# Designing a nanobody against a DUF7674 protein

A tryptophan on one helix of the target, a DUF7674 domain-containing protein from Pseudonocardiaceae, offers its broad ring to several side chains of a 116-residue nanobody. The surrounding site is mostly helical. All structures and binding verdicts here are predictions from a modeled interface, not measurements.

Target sequence: MADWRTRAASLLPELTAVVERESWSCHVFLTELWQLALDGHREDDRDLLTRVYGFAHWCFRQEQFLANAAVVSFYEHVFDEWELRDAVAPWLPTEVVDKVRPLWEWRWPQERLSEVDRLLSGSGTPGERAV

Starting nanobody: EVQLVESGGGLVQPGRSLTLSCAASGFPVYALPMGWYRQAPGKQRELVAAIGSGWTKYADSVKGRFTISRDNAKNSIYLQMNSLRPEDTALYYCAAKDVILKKTYWGQGTQVTVSS

Here is the predicted structure of the unmutated complex.
């Protein structure tokens, strides 16, 4: 848990102020991280996207609560900007999709689930530079 | 240890309101998707309302009448139930989902009875 702040500041110096705010938790930081990812997708900033998705995936591989936070506050939302779905799909590792898909199933109509399944089955390697 | 404790159930007349509370311990309530389920005698347990990060969801049968909310300071979620009907009679359960372990934590339930 404490290690996420040090890693976030190292990997994402753009968000150091967010890390240092007394009121910010990892969930709030991961929400801000997704907003930064949107900027990266809209500008096709692959270096930024690699760092953003790399941090989210690192959180996913950690202990129970940090991993849940990555799913709930970041990965659950990656298809919320529907027009970006083709750009987002390649960045999602299979092991992440396995954990987040039940949330999508719970929230979404079958039509939306089917389209996301199609995108994920047709996408190439999730983020070629992802860790 | 994850624990969920429901309260606020009771006997109420049709058309009245009731607020259910679920106090969580062992995790902050914003960290896991949470919800309310209900089970009437002889029926399967069904979702009533759920709350996650930035979203809520309701069963069609309760939309416009019930509202789920979260209070991080009290580490609790709530279900405001308005315009209650006899068919809302059930044992109401609080639940939290760990999406990594694919495990649902359940409370013991609180009884709501809507009867004239």
């Amino acid at each position: 848990m404490a290690d996420w702040r040090t890693r976030a500041a190292s990997l994402l110096p753009e968000l150091t102020a967010v890390v240092e705010r007394e009121s910010w938790s990892c969930h709030v930081f991961l929400t801000e991280l997704w907003q930064l990812a949107l900027d990266g997708h809209r500008e096709d900033d692959r270096d930024l996207l690699t760092r953003v998705y790399g941090f989210a995936h690192w959180c996913f591989r950690q202990e129970q609560f940090l991993a849940n936070a990555a799913v709930v506050s970041f990965y659950e939302h990656v298809f919320d900007e529907w027009e970006l779905r083709d750009a987002v799909a390649p960045w999602l590792p299979t092991e992440v999709v396995d954990k987040v898909r039940p949330l999508w199933e719970w929230r979404w109509p079958q039509e939306r689930l089917s389209e996301v399944d199609r995108l994920l089955s047709g996408s190439g390697t999730p983020g070629e530079r992802a860790v | 240890e994850v624990q969920l404790v429901e309260s606020g159930g009771g006997l109420v007349q049709p058309g009245r309101s009731l607020t259910l509370s679920c106090a969580a311990s062992g995790f902050p309530v914003y960290a896991l998707p949470m919800g309310w389920y209900r089970q009437a005698p002889g029926k399967q347990r069904e979702l009533v309302a759920a709350i996650g990060s930035g979203w809520t969801k309701y069963a069609d049968s309760v939309k416009g009448r019930f509202t789920i909310s979260r209070d991080n300071a009290k580490n609790s979620i709530y279900l405001q139930m308005n315009s209650l009907r006899p068919e809302d009679t059930a044992l109401y359960y609080c639940a939290a989902k760990d999406v990594i372990l694919k495990k649902t934590y359940w409370g013991q339930g609180t009884q709501v009875t809507v009867s004239s």

Numbering runs sequentially along each chain rather than by an antibody scheme, and CDR1, CDR2 and CDR3 are the nanobody's binding loops. Each candidate is made from the running best and compared with it.

## W55H and Y105Q

Q: Binder W55 in CDR2 hydrogen-bonds to target E76 and lies against E76, W106 and R107. Binder Y105 in CDR3 grazes target Q64. Does W55H with Y105Q strengthen or weaken the complex?

A: It weakens the predicted complex, and both changes are dropped. H55 keeps the hydrogen bond, W106 and R107 but stops packing against E76, while Q105 makes no lasting contact. The smaller ring may cover this patch less well, though neither change is isolated.

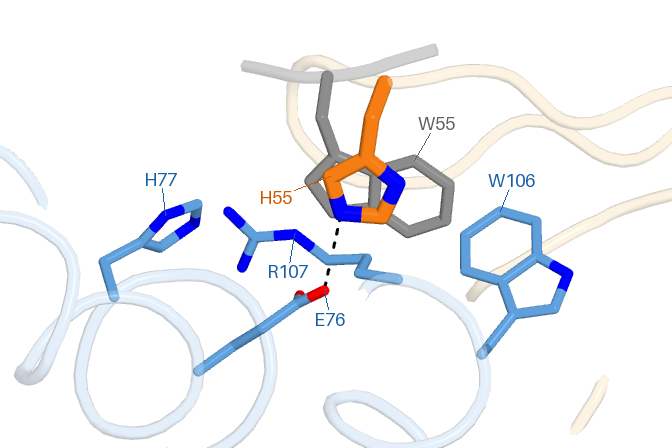
W55H beside target E76, W106 and R107, with the old side chain gray, the new one orange and target residues blue. Throughout, dashed lines are the polar contacts of just the one model drawn; some don't hold up in repeat predictions, and the text doesn't count them.

## Y30F

Q: Binder Y30 in CDR1 rests on target H27. Could Y30F boost affinity?

A: No, predicted binding stays level, so the starting design stands. F30 adds target W24 and S25, while binder S53 loses target V72. The tyrosine hydroxyl seems dispensable.

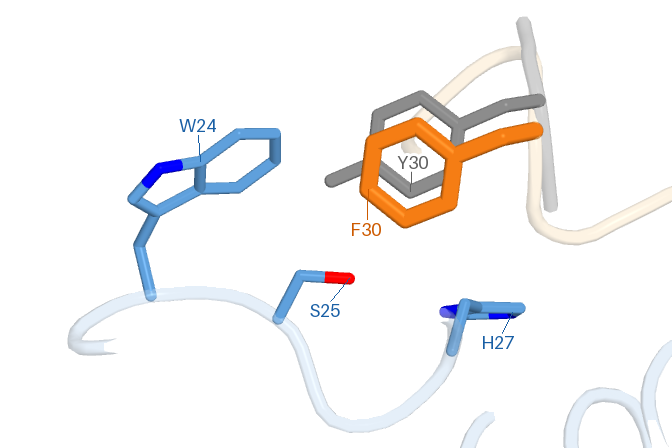
Y30F with target W24, S25 and H27.

## K102E

Q: Binder K102 in CDR3 forms a salt bridge with target D98. Which binds more tightly, the K102E candidate or the running best?

A: Neither; they look equivalent in the model, and the change is set aside. E102 pairs with target K99 instead, and binder S53 loses target V72. One salt bridge probably substitutes for the other.

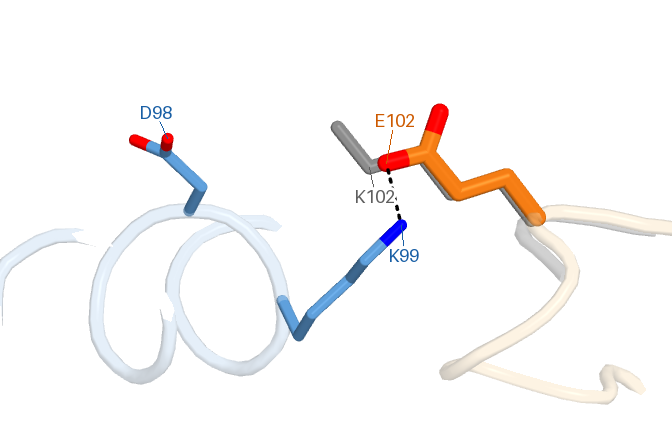
K102E with target D98 and K99.

## K97T

Q: Binder K97 in CDR3 only brushes target N68 and W106. Does K97T strengthen or weaken the complex?

A: It is predicted to do neither, and K97 stays. T97 has no steady contact, and the lysine probably had little to lose.

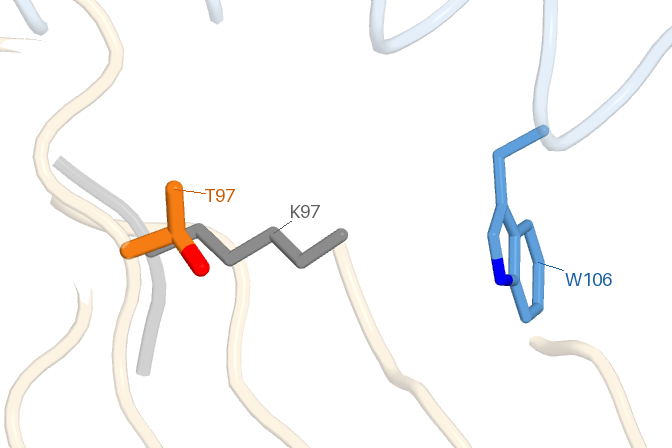
K97T near target W106.

## W55R and K102R

Q: Binder W55 meets target E76, W106 and R107, and binder K102 pairs with target D98. Could W55R with K102R boost affinity?

A: No, predicted binding falls, and neither is kept. R55 turns to target H77 and a salt bridge with D80, giving up E76 and W106. R102 trades its salt bridge for a hydrogen bond to the target D98 backbone. The arginines lie near target R107 and K99 respectively, so charge repulsion may compound the loss of aromatic packing.

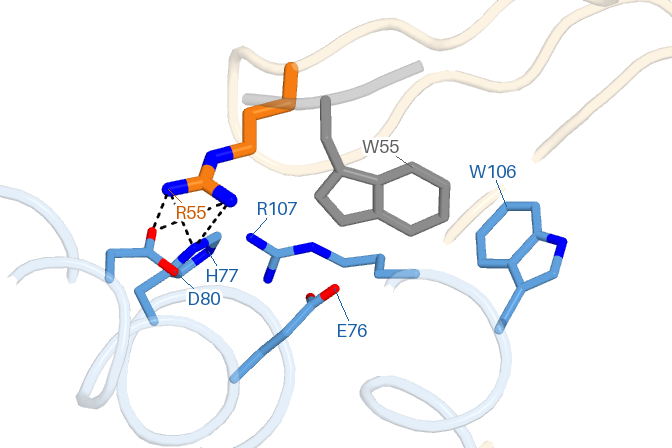
W55R among target E76, H77, D80, W106 and R107.

## Y30F and V99Q

Q: Binder Y30 touches target H27. Binder V99 in CDR3 sits against target V71 and L103, its backbone hydrogen-bonded to N68. Which binds more tightly, the candidate with Y30F and V99Q or the running best?

A: The candidate does in the model, and it becomes the running best. F30 reaches target W24 and S25 as well as H27, while Q99 repeats the valine's contacts. Y30F alone made no difference, which hints at a role for Q99 or the pairing, but the contacts do not explain the gain.

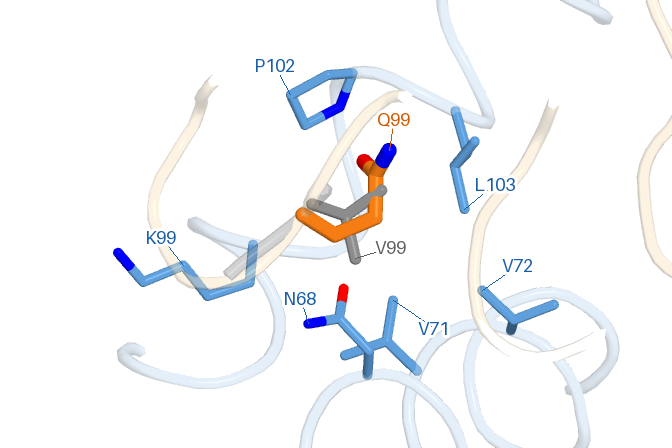
V99Q with target N68, V71 and L103.

## L32Y and K102E

Q: Binder L32 in CDR1 leans on target N68, and binder K102 pairs with target D98. Does L32Y with K102E strengthen or weaken the complex?

A: It strengthens the predicted complex, and both changes carry forward. Y32 stays on N68, and E102 packs and forms a salt bridge with target K99. Binder P33 gains target W106, binder P28 replaces F27 against target F65, and binder S53 loses target V72. Since K102E alone was level earlier, the tyrosine may help by resettling CDR1, though it is not tested alone.

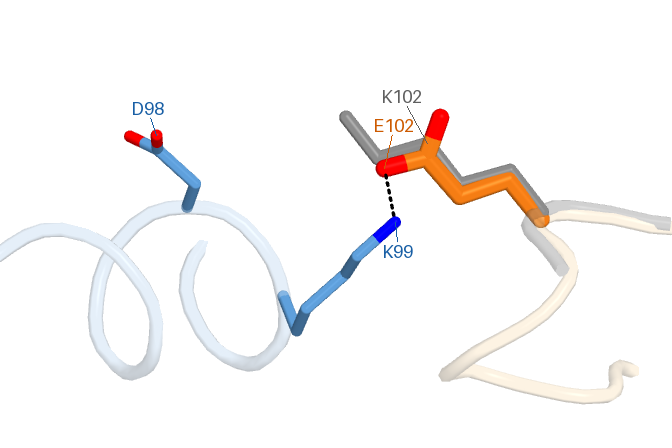
K102E beside target D98 and K99.

## P33V

Q: Binder P33 in CDR1 touches target V72, L103 and W106. Could P33V boost affinity?

A: Yes, predicted binding rises, and V33 joins the running best. It keeps L103 and W106 but leaves V72, while binder F27, F30 and A31 gain target F65, C26 and A69 respectively. Removing proline's backbone constraint may let the whole loop fit more closely.

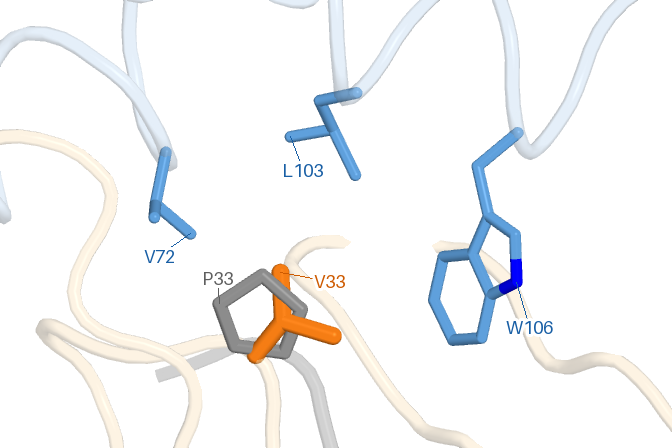
P33V with target V72, L103 and W106.

## Q99V

Q: Binder Q99 contacts target V71 and L103 and bonds to N68 through its backbone. Which binds more tightly, the Q99V reversion or the running best?

A: Neither; their predicted binding is similar, and Q99 stays. Valine keeps all these contacts and adds packing against N68. In this background, the shared contacts seem to matter more than the glutamine amide.

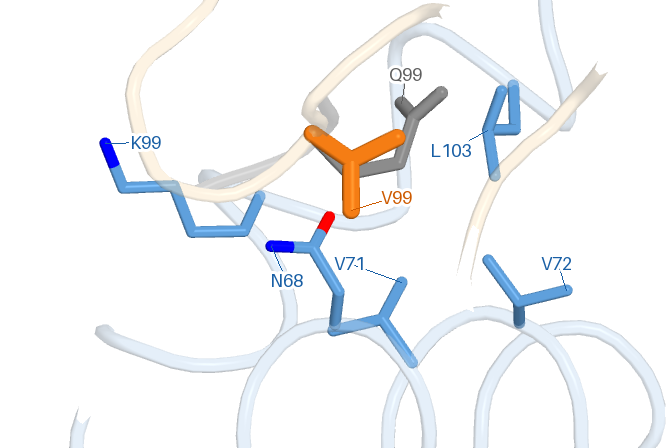
Q99V with target N68, V71 and L103.

## F27Y and A31S

Q: In CDR1, binder F27 rests on target F65 and binder A31 on target A69. Does F27Y with A31S strengthen or weaken the complex?

A: It weakens the modeled complex and is discarded. Y27 keeps F65, S31 shifts from A69 to F65, binder Y32 loses target F65 and N68, and binder F30 loses target C26. Either added hydroxyl could be unsettling a largely nonpolar fit.

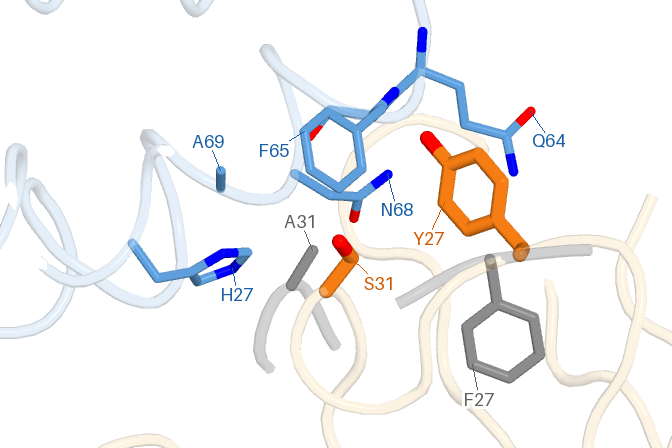
F27Y and A31S near target F65, N68 and A69.

## D98S

Q: The binder's own D98, in CDR3, hydrogen-bonds to target Q64 and N68. Could D98S boost affinity?

A: No, binding is expected to stay level, and the aspartate remains. S98 hardly reaches N68, but binder Q99 and the backbones of binder A31 and I100 gain hydrogen bonds to it, which may compensate.

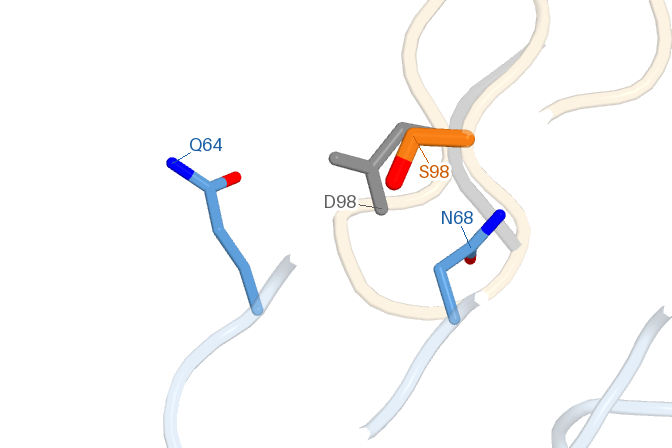
D98S with target Q64 and N68.

## F30A

Q: Binder F30 spans target W24, S25, C26 and H27. Which binds more tightly, the F30A candidate or the running best?

A: Neither has a predicted edge, so F30 is retained. A30 touches only H27, and target N68 swaps a hydrogen bond with binder D98 for one with the binder A31 backbone. The ring apparently contributes less than its reach suggests.

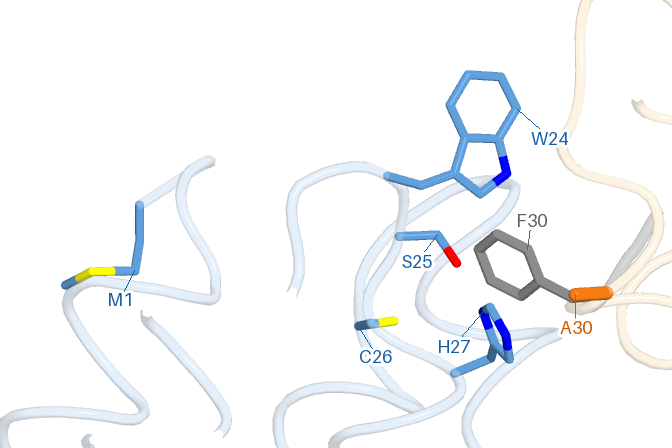
F30A with target W24, S25, C26 and H27.

## L101R

Q: Binder L101 in CDR3 now only skims target Q64. Does L101R strengthen or weaken the complex?

A: It does neither in the model, and L101 stays. R101 is just as marginal against Q64, so the position probably lies too far out for the charge to matter.

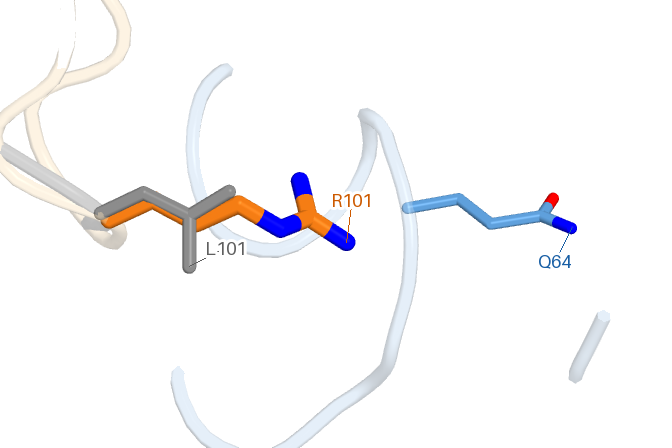
L101R near target Q64.

## F30R

Q: Binder F30 lies along the target stretch from W24 to H27. Could F30R boost affinity?

A: No, it reduces predicted binding and is dropped. R30 touches and hydrogen-bonds to H27 but leaves the rest of the stretch. Alanine gave up those contacts without penalty, so the cost more likely comes from placing a long, charged side chain here.

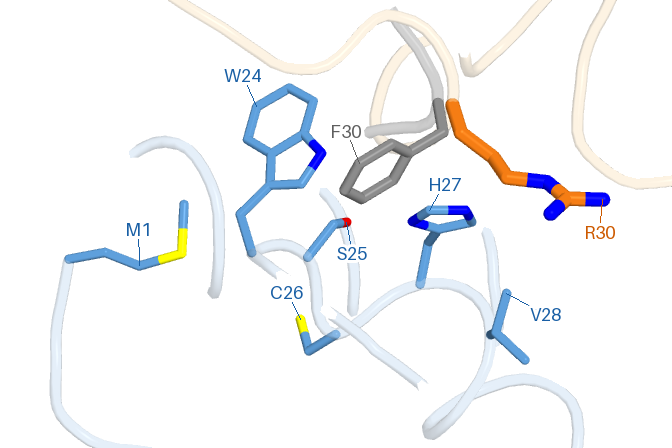
F30R with target W24, S25, C26 and H27.

## S53R and W55V

Q: In CDR2, binder S53 touches target V72 and has a backbone hydrogen bond with H77, while binder W55 covers target E76, L103, W106 and R107. Which binds more tightly, the candidate with S53R and W55V or the running best?

A: The running best does, by a large predicted margin, and it stays. The model cannot place the candidate reliably, so its contacts are unknown. Arginine may crowd the serine's space, and valine may leave the tryptophan's patch uncovered, but their effects cannot be separated.

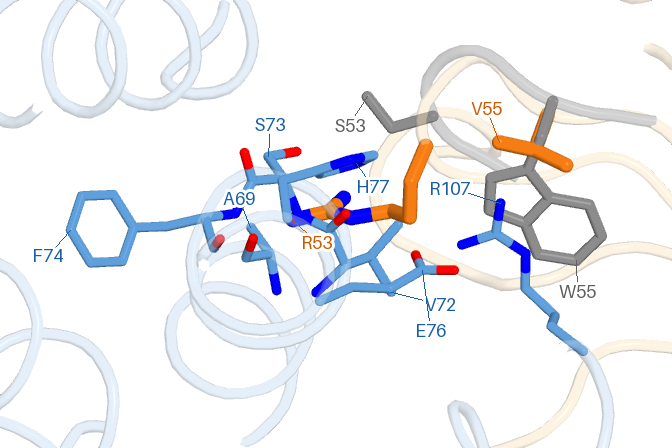
S53R and W55V laid onto the earlier design's pose, near target V72, E76, H77 and R107.

## A31F and Y32T

Q: Binder A31 touches target A69. Binder Y32 now hydrogen-bonds to target Q64 and lies against F65 and N68. Does A31F with Y32T strengthen or weaken the complex?

A: It weakens the predicted complex, and neither change is kept. F31 reaches target C26, H27, F65 and A69, but T32 merely grazes target V72. Losing the tyrosine's contacts may outweigh the new ones, or the bulk of F31 may displace the loop.

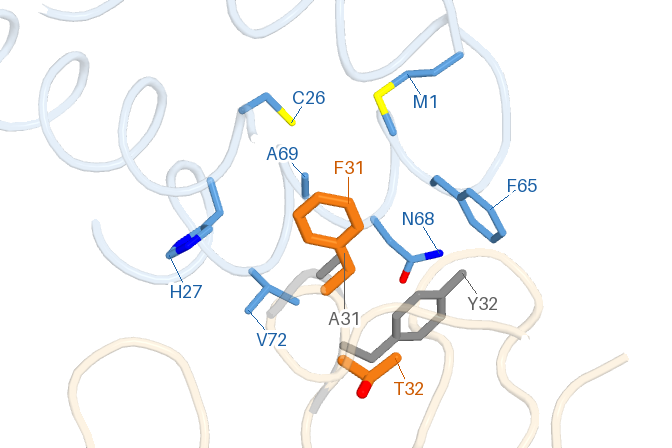
A31F and Y32T among target C26, H27, F65, N68, A69 and V72.

## I100Y

Q: Binder I100 in CDR3 nestles against target F60, A67 and N68, with a backbone hydrogen bond to target K99. Could I100Y boost affinity?

A: No, predicted binding falls sharply, and I100 stays. Y100 still meets F60, A67 and K99 and has a backbone bond with N68, while binder F30, S53 and D98 each lose a contact. These shifts do not explain so large a drop, though a bigger ring with a polar tip may suit this nonpolar spot poorly.

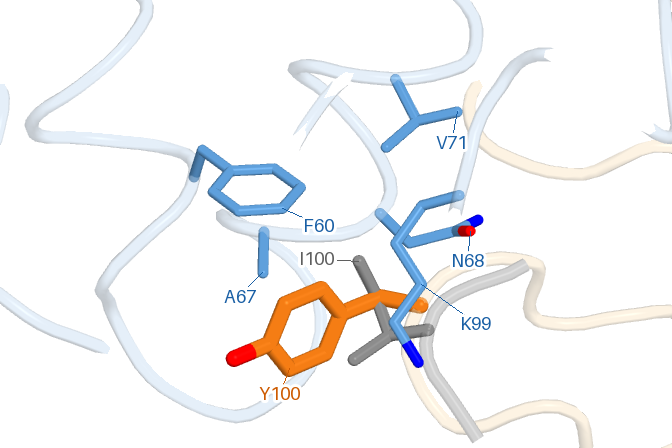
I100Y with target F60, A67, N68 and K99.

## The final design

The overall best is the P33V candidate, which carries Y30F, L32Y, P33V, V99Q and K102E. It is predicted to bind far better than the starting nanobody, with a confidently modeled interface.

Final sequence: EVQLVESGGGLVQPGRSLTLSCAASGFPVFAYVMGWYRQAPGKQRELVAAIGSGWTKYADSVKGRFTISRDNAKNSIYLQMNSLRPEDTALYYCAAKDQILEKTYWGQGTQVTVSS

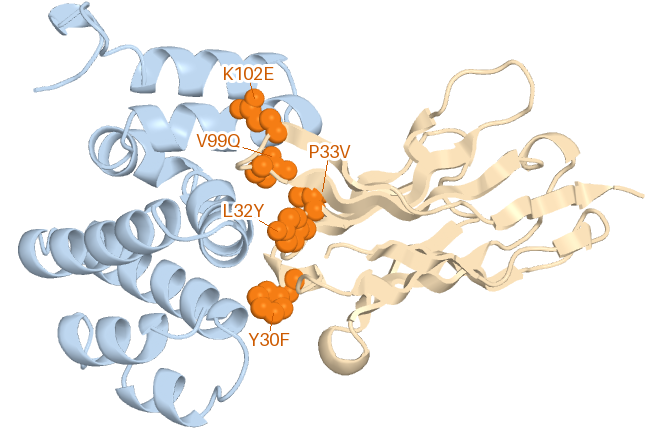
The final complex, with the target pale blue, the binder pale orange and the side chains that differ from the start as orange spheres.

## What this target wants

The predictions favor two apparent anchors: tryptophan at binder position 55, across target E76, L103, W106 and R107, and isoleucine at 100, against target F60 and A67. Every candidate replacing W55 fares worse, although each also carries a second change.

In CDR1, they favor valine over proline at 33, against target L103 and W106, the only gain traced to a single change. Paired changes suggest keeping phenylalanine at 27, a small alanine at 31 and tyrosine at 32 along the target helix from Q64 to A69, as well as a small serine at 53 in CDR2.

Other binder positions allow more choice: lysine or threonine at 97, aspartate or serine at 98, valine or glutamine at 99, and leucine or arginine at 101. Position 102 accepts lysine or glutamate, probably because the target offers a partner for each, and position 30 accepts an aromatic ring or alanine.

The predictions argue against arginine at 30 and, less certainly, against adding hydroxyls at both 27 and 31 or placing arginines near target R107 and K99. They argue most strongly against tyrosine at 100 and against combining S53R with W55V.